Side-chain edits to a nanobody against a Hymenobacter DUF4404 family protein

The site on this Hymenobacter DUF4404 family protein posed a mixed chemical problem. Its helices interspersed charged and polar groups with aliphatic side chains, while an adjoining loop offered prolines, a leucine, an arginine and a tryptophan. A binder had to cover nonpolar surface without leaving polar groups unpaired.

Target sequence: MSMTSYERLRIKHRALLSQPPNEDALRDLLSELPAQLKDIAHNRPALEEEVDHSQQQLQQIKRHMTRGQLATTESIARGVHEALAPLFPPTLRSRENSTW

Starting nanobody sequence: AVQLQASGGGFVQPGGSLRLSCAASGFTFSRSYMGWFRQAPGKEREFVSAISLLVSITYYADSVKGRFTISRDNSKNTVYLQMNSLRAEDTATYYCAALSLTSGGELIAKYWGQGTQVTVSS

Predicted starting complex, target first:
């Protein structure tokens, strides 16, 4: 059984900071994201607002790239991670409350 | 060496305000989620607030929501906690932390700072 667009993108989102893609892979990701996000909104209507937010943030990233304001592959990967974050919220563990 | 230095604590009356700062070094600050935690005497350390990398996606414990605001300045490697409408139960040592996002989607503390004392008393 193949993974959904949501599941594939979740894995990529989790990896963007620790295993950032190279320039070619990042370009491919940026070109594919609009279709992947549209597919997520179609198959998961409850996420429509989160998808809209992610699409808006990705447009801002593309404008910053055109204006030279995101100069490195690493800075673009961080921006993409943030743009996708509303779709994949983290769990906040209560273990941060432990005494040390 | 990683350093997280929290400051800005002090004594304040109920209803007052304080702003905490946490200056960071020794890691890539712009790749790190940041958080604030607190520990009152005799209690376990508890989550207060966290903030994402670039855009201000923020998280708050229910007990502080609406009263506290987390922010960050990546150019200064600094995270802030604006605390308004302070109450006696906010009395604690406040700690900043660098957080990692795990592959399972959890935010866990990777590095801890020294605390700063906040005392809210009439």
């Amino acid at each position: 059984m193949s993974m959904t667009s949501y599941e594939r993108l979740r894995i990529k989102h989790r990896a963007l900071l620790s295993q950032p893609p190279n320039e070619d892979a990042l370009r491919d990701l940026l070109s594919e994201l609009p279709a992947q996000l549209k597919d997520i909104a179609h198959n998961r209507p409850a996420l429509e607002e989160e998808v809209d937010h992610s699409q808006q943030q990705l447009q801002q990233i593309k404008r910053h790239m055109t204006r030279g304001q995101l100069a490195t592959t690493e800075s673009i990967a961080r921006g993409v991670h943030e743009a996708l974050a509303p779709l994949f919220p983290p769990t906040l563990r209560s273990r941060e409350n432990s005494t040390w | 060496a990683v350093q997280l230095q929290a400051s800005g604590g002090g004594f304040v009356q109920p209803g007052g305000s304080l702003r905490l700062s946490c200056a960071a070094s020794g890691f890539t600050f712009s790749r790190s989620y940041m958080g604030w935690f607190r520990q009152a005497p005799g209690k376990e350390r508890e989550f207060v607030s966290a903030i994402s990398l670039l855009v201000s996606i923020t998280y708050y414990a229910d007990s502080v929501k609406g009263r506290f605001t987390i922010s960050r300045d990546n150019s200064k490697n600094t995270v802030y906690l604006q605390m308004n409408s302070l109450r006696a139960e906010d009395t604690a040592t406040y700690y900043c932390a660098a957080l990692s996002l795990t592959s399972g989607g959890e935010l866990i503390a990777k590095y801890w700072g020294q605390g700063t004392q906040v005392t809210v008393s009439s």

All structures and outcomes were predicted computationally, and none was measured. Residues were numbered sequentially along each chain, without an antibody scheme.

At the start, the nanobody's CDR2 loop hydrogen-bonded to target Glu82, CDR3 lay along target Pro90 to Arg93, and the framework rested against target Leu92 and Trp100. Each trial edited the best design so far and was compared with it.

Trial 1. The nanobody received leucine in place of Val55, whose backbone hydrogen-bonded to target Glu82, and isoleucine in place of Ala109, which had no consistent contact. The modelled interface improved greatly, and both edits were carried forward. In a shifted pose, Leu55 kept the hydrogen bond and packed against target Gln57, Ile61, Glu82 and Ala83, while Ile109 reached target Trp100. Binder Phe37, Leu54 and Leu101 gained packing, although binder Arg31 lost its salt bridge to target Glu74. The larger side chains probably buried more nonpolar surface, but their contributions were not separated.

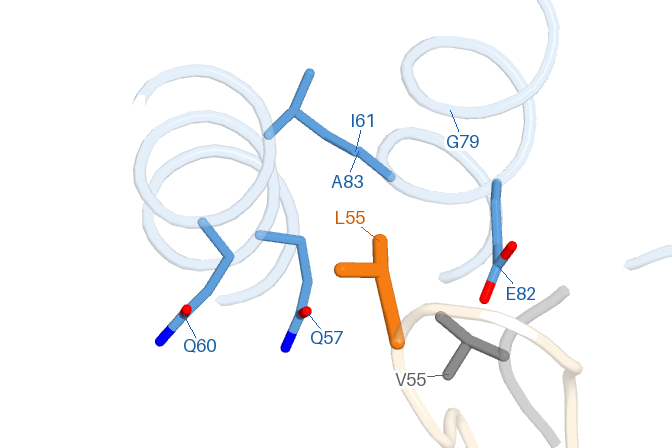
Leucine (orange) in place of Val55 (gray), with target residues including Gln57, Ile61, Glu82 and Ala83 in blue. In every panel, a dashed line is a polar contact in that particular model; only those that persist from model to model count as bonds in the text.

Trial 2. Tryptophan went in place of both Leu54, which touched target His64, Leu70 and Glu82, and Leu107, which lay along target Pro90 to Arg93. The variant underperformed badly in silico. No reliable pose emerged, so new contacts could not be assigned. One or both bulky rings may have failed to fit.

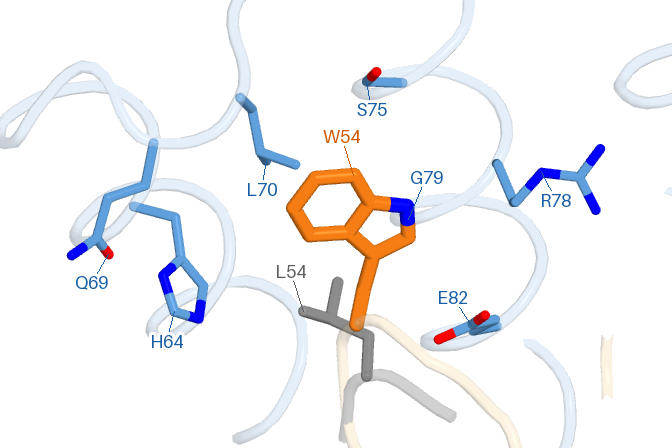
Tryptophan in place of Leu54, with target His64, Leu70, Arg78 and Glu82.

Trial 3. The edits were valine in place of Leu55, which contacted target Gln57, Ile61, Glu82 and Ala83, and tyrosine in place of Gly105, which grazed target Pro90 and Thr91. The modelled interface deteriorated sharply. Val55 retained only Ile61 and Glu82, whereas Tyr105 reached widely, including to target His13, Arg14, His81 and Pro89. Reduced packing at position 55 or the loss of a flexible glycine could have outweighed those additions.

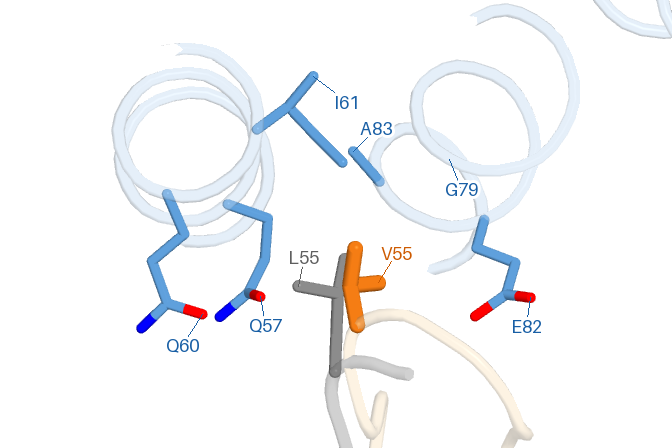
Valine in place of Leu55, with target Gln57, Ile61, Glu82 and Ala83.

Trial 4. Valine in place of Leu99, which brushed target Leu92, was combined with leucine in place of Ile109, which rested on target Trp100. In silico, the pair underperformed by a wide margin. Leu109 still packed against Trp100 and Val99 grazed it, but binder Phe37 left target Leu92, and binder Leu107 lost its backbone hydrogen bond to target Arg93. Altered branching at either position may have unsettled the target loop.

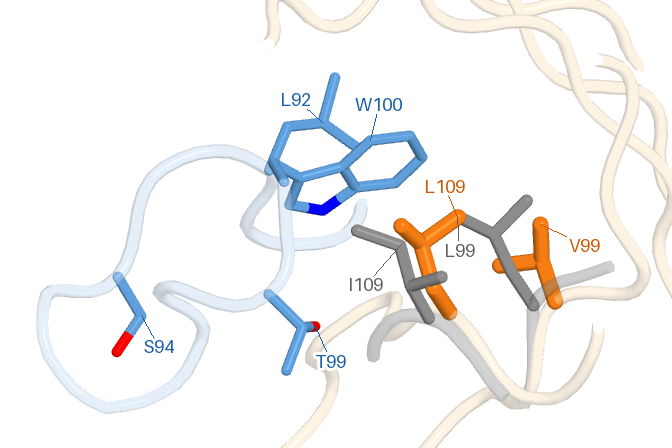
Leucine in place of Ile109 and valine in place of Leu99, with target Leu92 and Trp100.

Trial 5. The sole edit was serine in place of Ile109, a packing partner of target Trp100. The modelled interface deteriorated. Ser109 hydrogen-bonded to target Glu96 instead, and binder Phe37 lost its packing against target Leu92 and Trp100. A small polar group apparently could not replace isoleucine in this hydrophobic cluster.

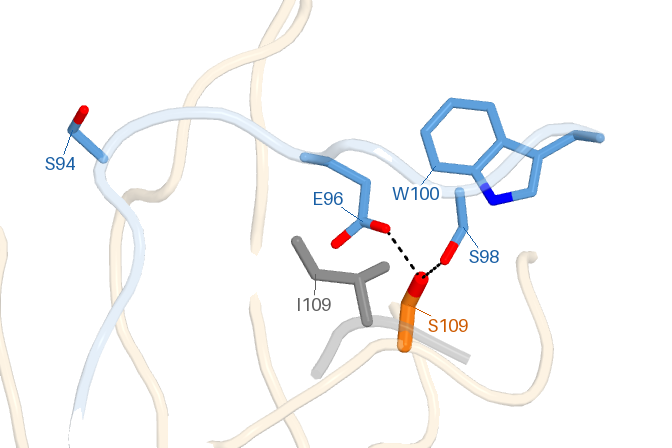
Serine in place of Ile109, with target Glu96 and Trp100.

Trial 6. Histidine was introduced in place of Leu54, whose side chain lay against target His64 and Leu70. Performance in silico was essentially unchanged, and leucine was retained. The pose shifted, with His54 packing against target Glu82 and preserving the backbone hydrogen bond to it. New contacts with target Arg78 and His81 may have offset packing lost elsewhere.

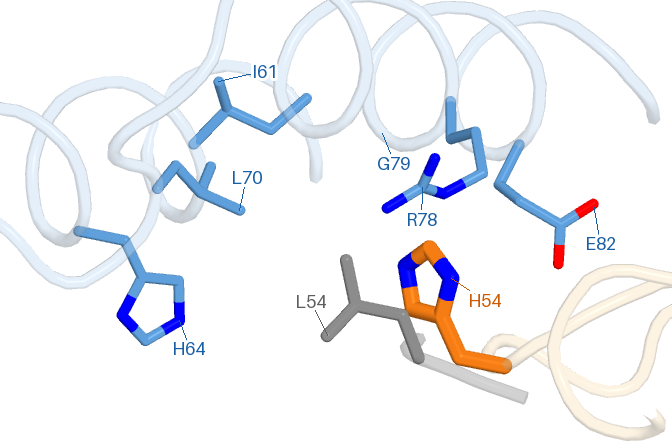
Histidine in place of Leu54, with target His64, Leu70 and Glu82.

Trial 7. Lysine stood in place of Ser52, which hydrogen-bonded to and packed against target Glu82. The modelled interface deteriorated severely, and the nanobody could not be placed with confidence. Although lysine can pair with glutamate, its long chain probably did not fit where a small hydroxyl had met the carboxylate.

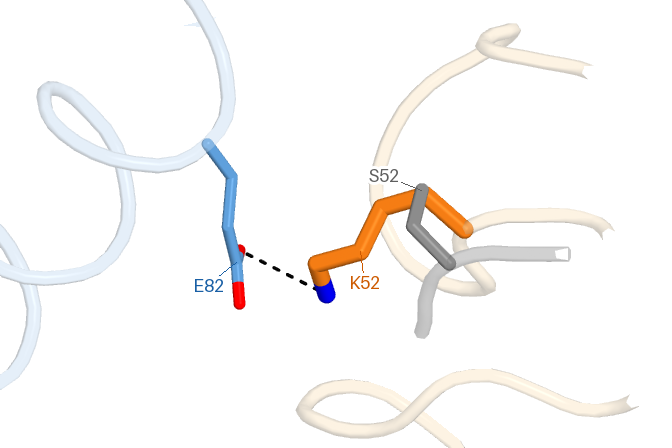
Lysine in place of Ser52, with target Glu82.

Trial 8. The edit was glutamate in place of Ser103, which touched target Leu17 and Ser18. The variant roughly matched the best design so far in silico and was not adopted. Glu103 kept only the Ser18 contact, suggesting an exposed position where a charge could remain solvated.

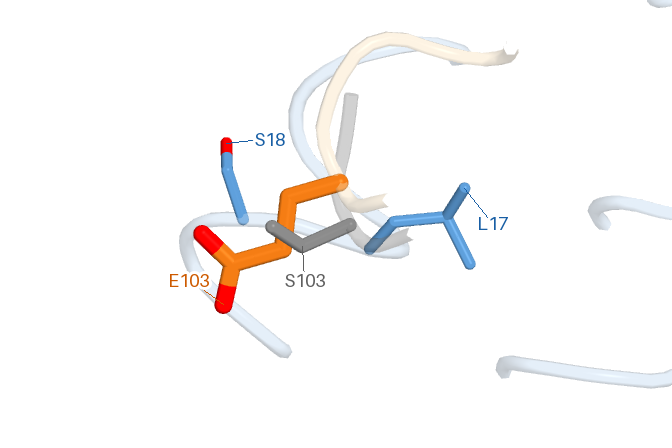
Glutamate in place of Ser103, with target Leu17 and Ser18.

Trial 9. Phenylalanine in place of Leu99, in marginal contact with target Leu92, accompanied lysine in place of Ser103, which met target Leu17 and Ser18. The modelled interface held level, and neither edit was kept. Phe99 packed against Leu92, while Lys103 only skimmed target Arg14, Leu17 and Ser18. Both edits may have been neutral, or a gain and a loss may have cancelled.

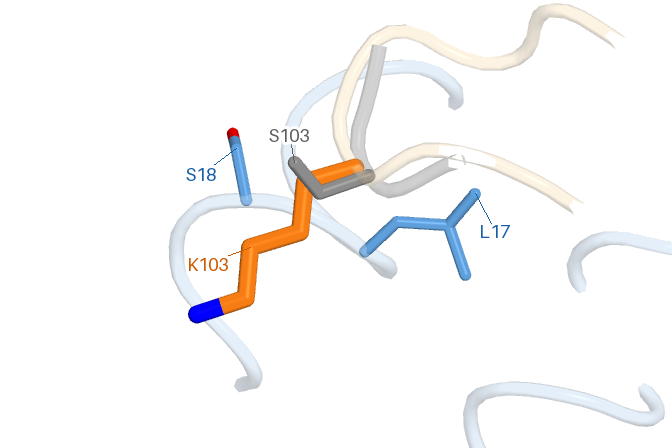
Lysine in place of Ser103, with target Leu17 and Ser18.

Trial 10. Valine was put in place of Leu101, which leaned on target Leu17. This variant underperformed in silico. Val101 still touched Leu17, so the contacts did not explain the decline, although the shorter side chain may have fitted less closely.

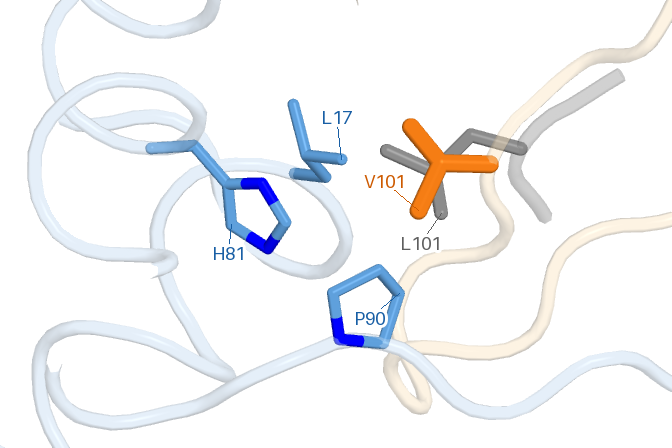
Valine in place of Leu101, with target Leu17, His81 and Pro90.

Trial 11. Isoleucine went in place of both Leu99, which grazed target Leu92, and Leu101, which packed against target Leu17. The modelled interface deteriorated. Ile99 had no persistent contact, while Ile101 kept Leu17. Together with trial 10, this suggested that branching next to the backbone suited position 101 poorly, though position 99 could also have contributed.

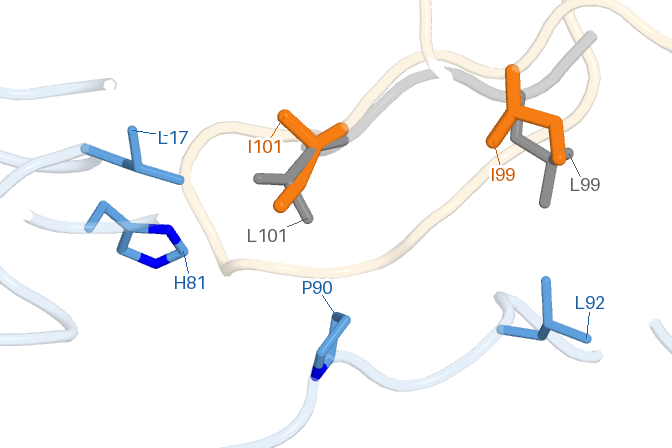
Isoleucine in place of Leu99 and Leu101, with target Leu17, His81, Pro90 and Leu92.

Trial 12. The nanobody carried valine in place of Leu107, which packed against target Pro90 and Leu92 and paired with the backbone of Thr91 and Arg93, and tyrosine in place of Ile109, which touched target Trp100. It underperformed heavily in silico. The pose moved, and although Tyr109 reached Leu92 and Trp100, Val107 kept only Pro90. Loss of the backbone pairing was a plausible cause, but either edit could have triggered it.

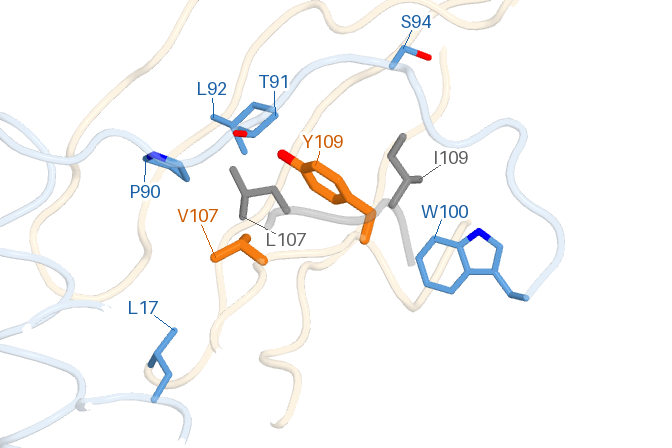
Valine in place of Leu107 and tyrosine in place of Ile109, with target Pro90, Thr91, Leu92 and Trp100.

Trial 13. Tryptophan was set in place of Glu106, the salt-bridge partner of target Arg93. The modelled interface deteriorated. Trp106 lay against target Thr91 and Arg93, but this packing apparently did not repay the lost charge pair.

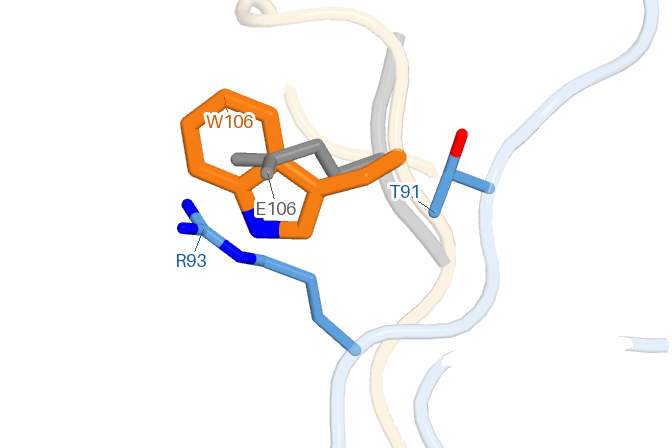
Tryptophan in place of Glu106, with target Thr91 and Arg93.

Trial 14. Proline went in place of Leu53, which made only glancing contact with target Glu82. The variant outperformed the best design so far in silico, and the edit was carried forward. Pro53 packed against Glu82, although binder Phe37 lost contact with target Trp100. The ring may have steadied CDR2 in a shape suited to its hydrogen bonds with Glu82.

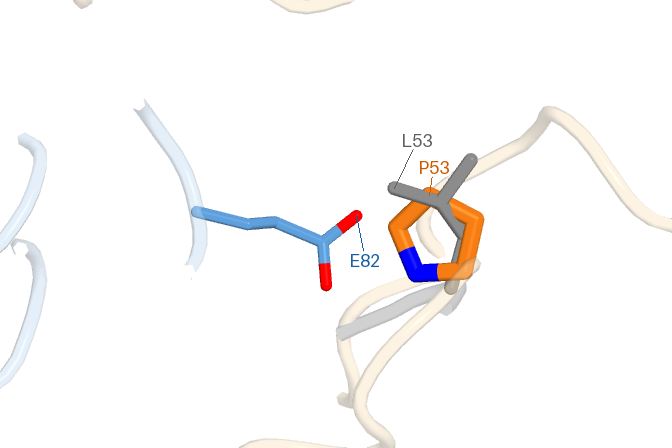
Proline in place of Leu53, with target Glu82.

Trial 15. Glutamate was introduced in place of Lys110, which had no lasting target contact. The modelled interface neither improved nor deteriorated appreciably, and lysine stayed. Glu110 likewise found no partner, which probably explained why reversing the charge mattered little.

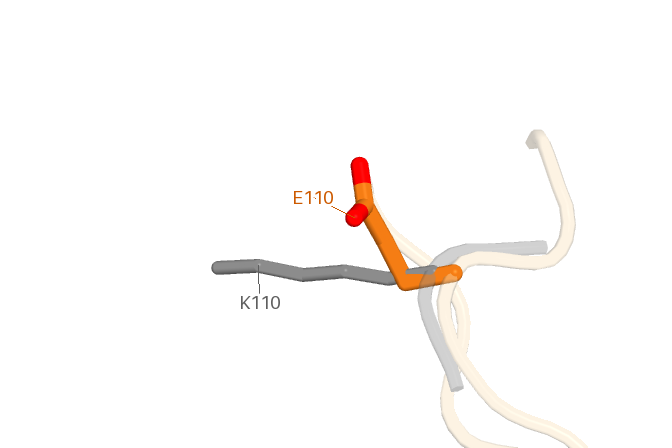
Glutamate in place of Lys110, with no target residue near enough to be drawn.

Trial 16. The edits were glycine in place of Ser56 and methionine in place of Leu99, residues that lightly touched target Glu82 and Leu92, respectively. The result in silico was about the same, and neither edit was retained. Both contacts remained faint, consistent with minor roles for these side chains.

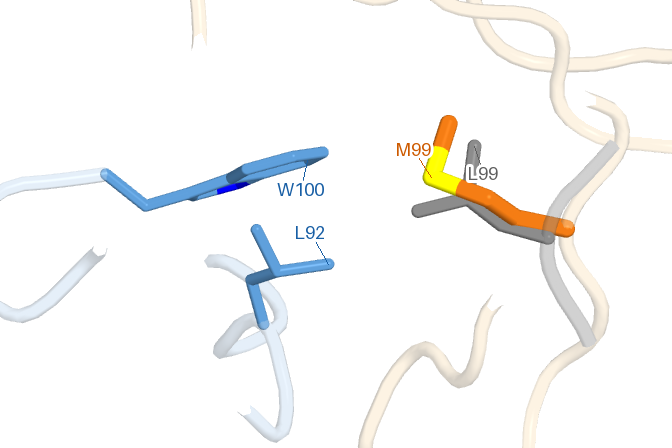
Methionine in place of Leu99, with target Leu92 and Trp100.

Trial 17. Methionine in place of Leu55, which contacted target Gln57, Ile61, Glu82 and Ala83, was paired with isoleucine in place of Ser103, which touched target Ser18. The modelled interface was comparable, and the best design so far stood. Met55 kept Ile61 and Glu82 but exchanged the others for target Gln60, His64 and Gly79, while Ile103 stayed on Ser18. Methionine seemed to offer nonpolar coverage similar to leucine's.

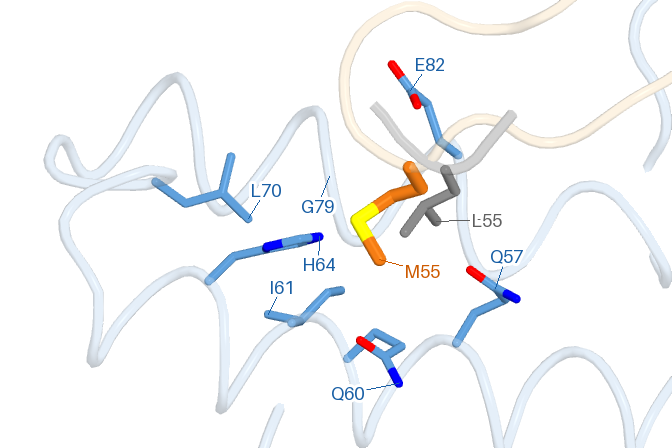
Methionine in place of Leu55, with target Gln60, Ile61, His64, Gly79 and Glu82.

Trial 18. Lysine was put in place of Pro53, which sat against target Glu82. The design underperformed in silico. Lys53 lost that packing and lay near target Arg78, so repulsion between positive charges, perhaps with a looser loop, was the likely cause.

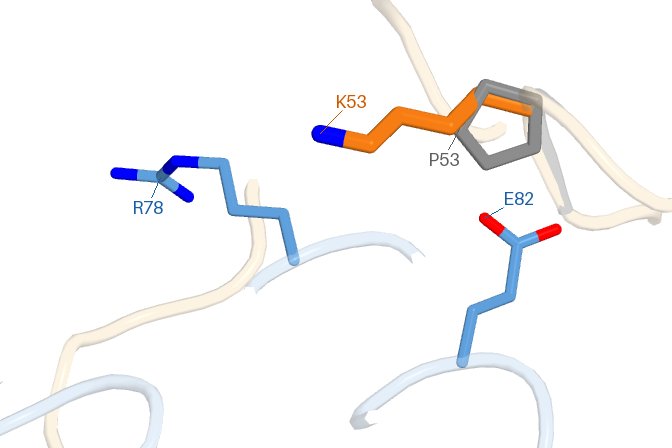
Lysine in place of Pro53, with target Arg78 and Glu82.

The best design overall came from trial 14 and carried proline in place of Leu53, leucine in place of Val55 and isoleucine in place of Ala109. It far outperformed the starting nanobody in silico, and its interface was predicted with confidence.

Final nanobody sequence: AVQLQASGGGFVQPGGSLRLSCAASGFTFSRSYMGWFRQAPGKEREFVSAISPLLSITYYADSVKGRFTISRDNSKNTVYLQMNSLRAEDTATYYCAALSLTSGGELIIKYWGQGTQVTVSS

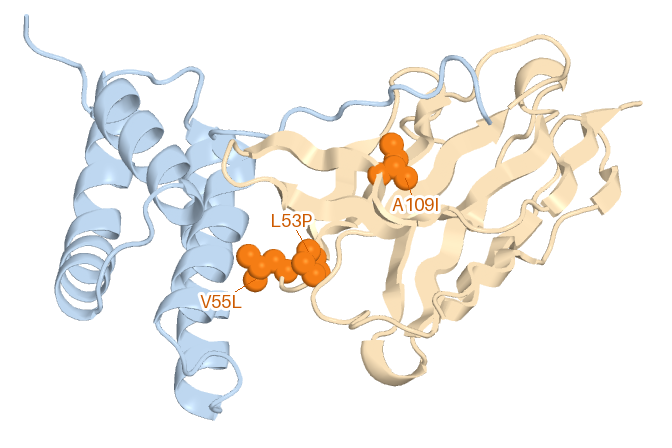
The final complex, with the target pale blue, the nanobody pale orange and side chains that differ from the start as orange spheres.

On the target's helices, the predictions favored a CDR2 fitted closely around target Glu82, with a small hydrogen-bonding serine at binder position 52, proline at 53 and backbone hydrogen bonds from 54 and 55. Leucine or methionine at 55 provided a long nonpolar side chain against target Ile61. In CDR3, they favored Leu101 against target Leu17, an acid at 106 opposite target Arg93, Leu107 paired with the target loop's backbone, and Ile109 against target Trp100. Binder positions 103 and 110 tolerated changes in charge.

The predictions disfavored lysine at binder position 52 or 53, valine at 101, tryptophan at 106 and serine at 109. Tryptophan at 54 or 107, valine at 55 or 107, valine or isoleucine at 99, isoleucine at 101, tyrosine at 105, and leucine or tyrosine at 109 were also suspect, though only on the evidence of paired edits.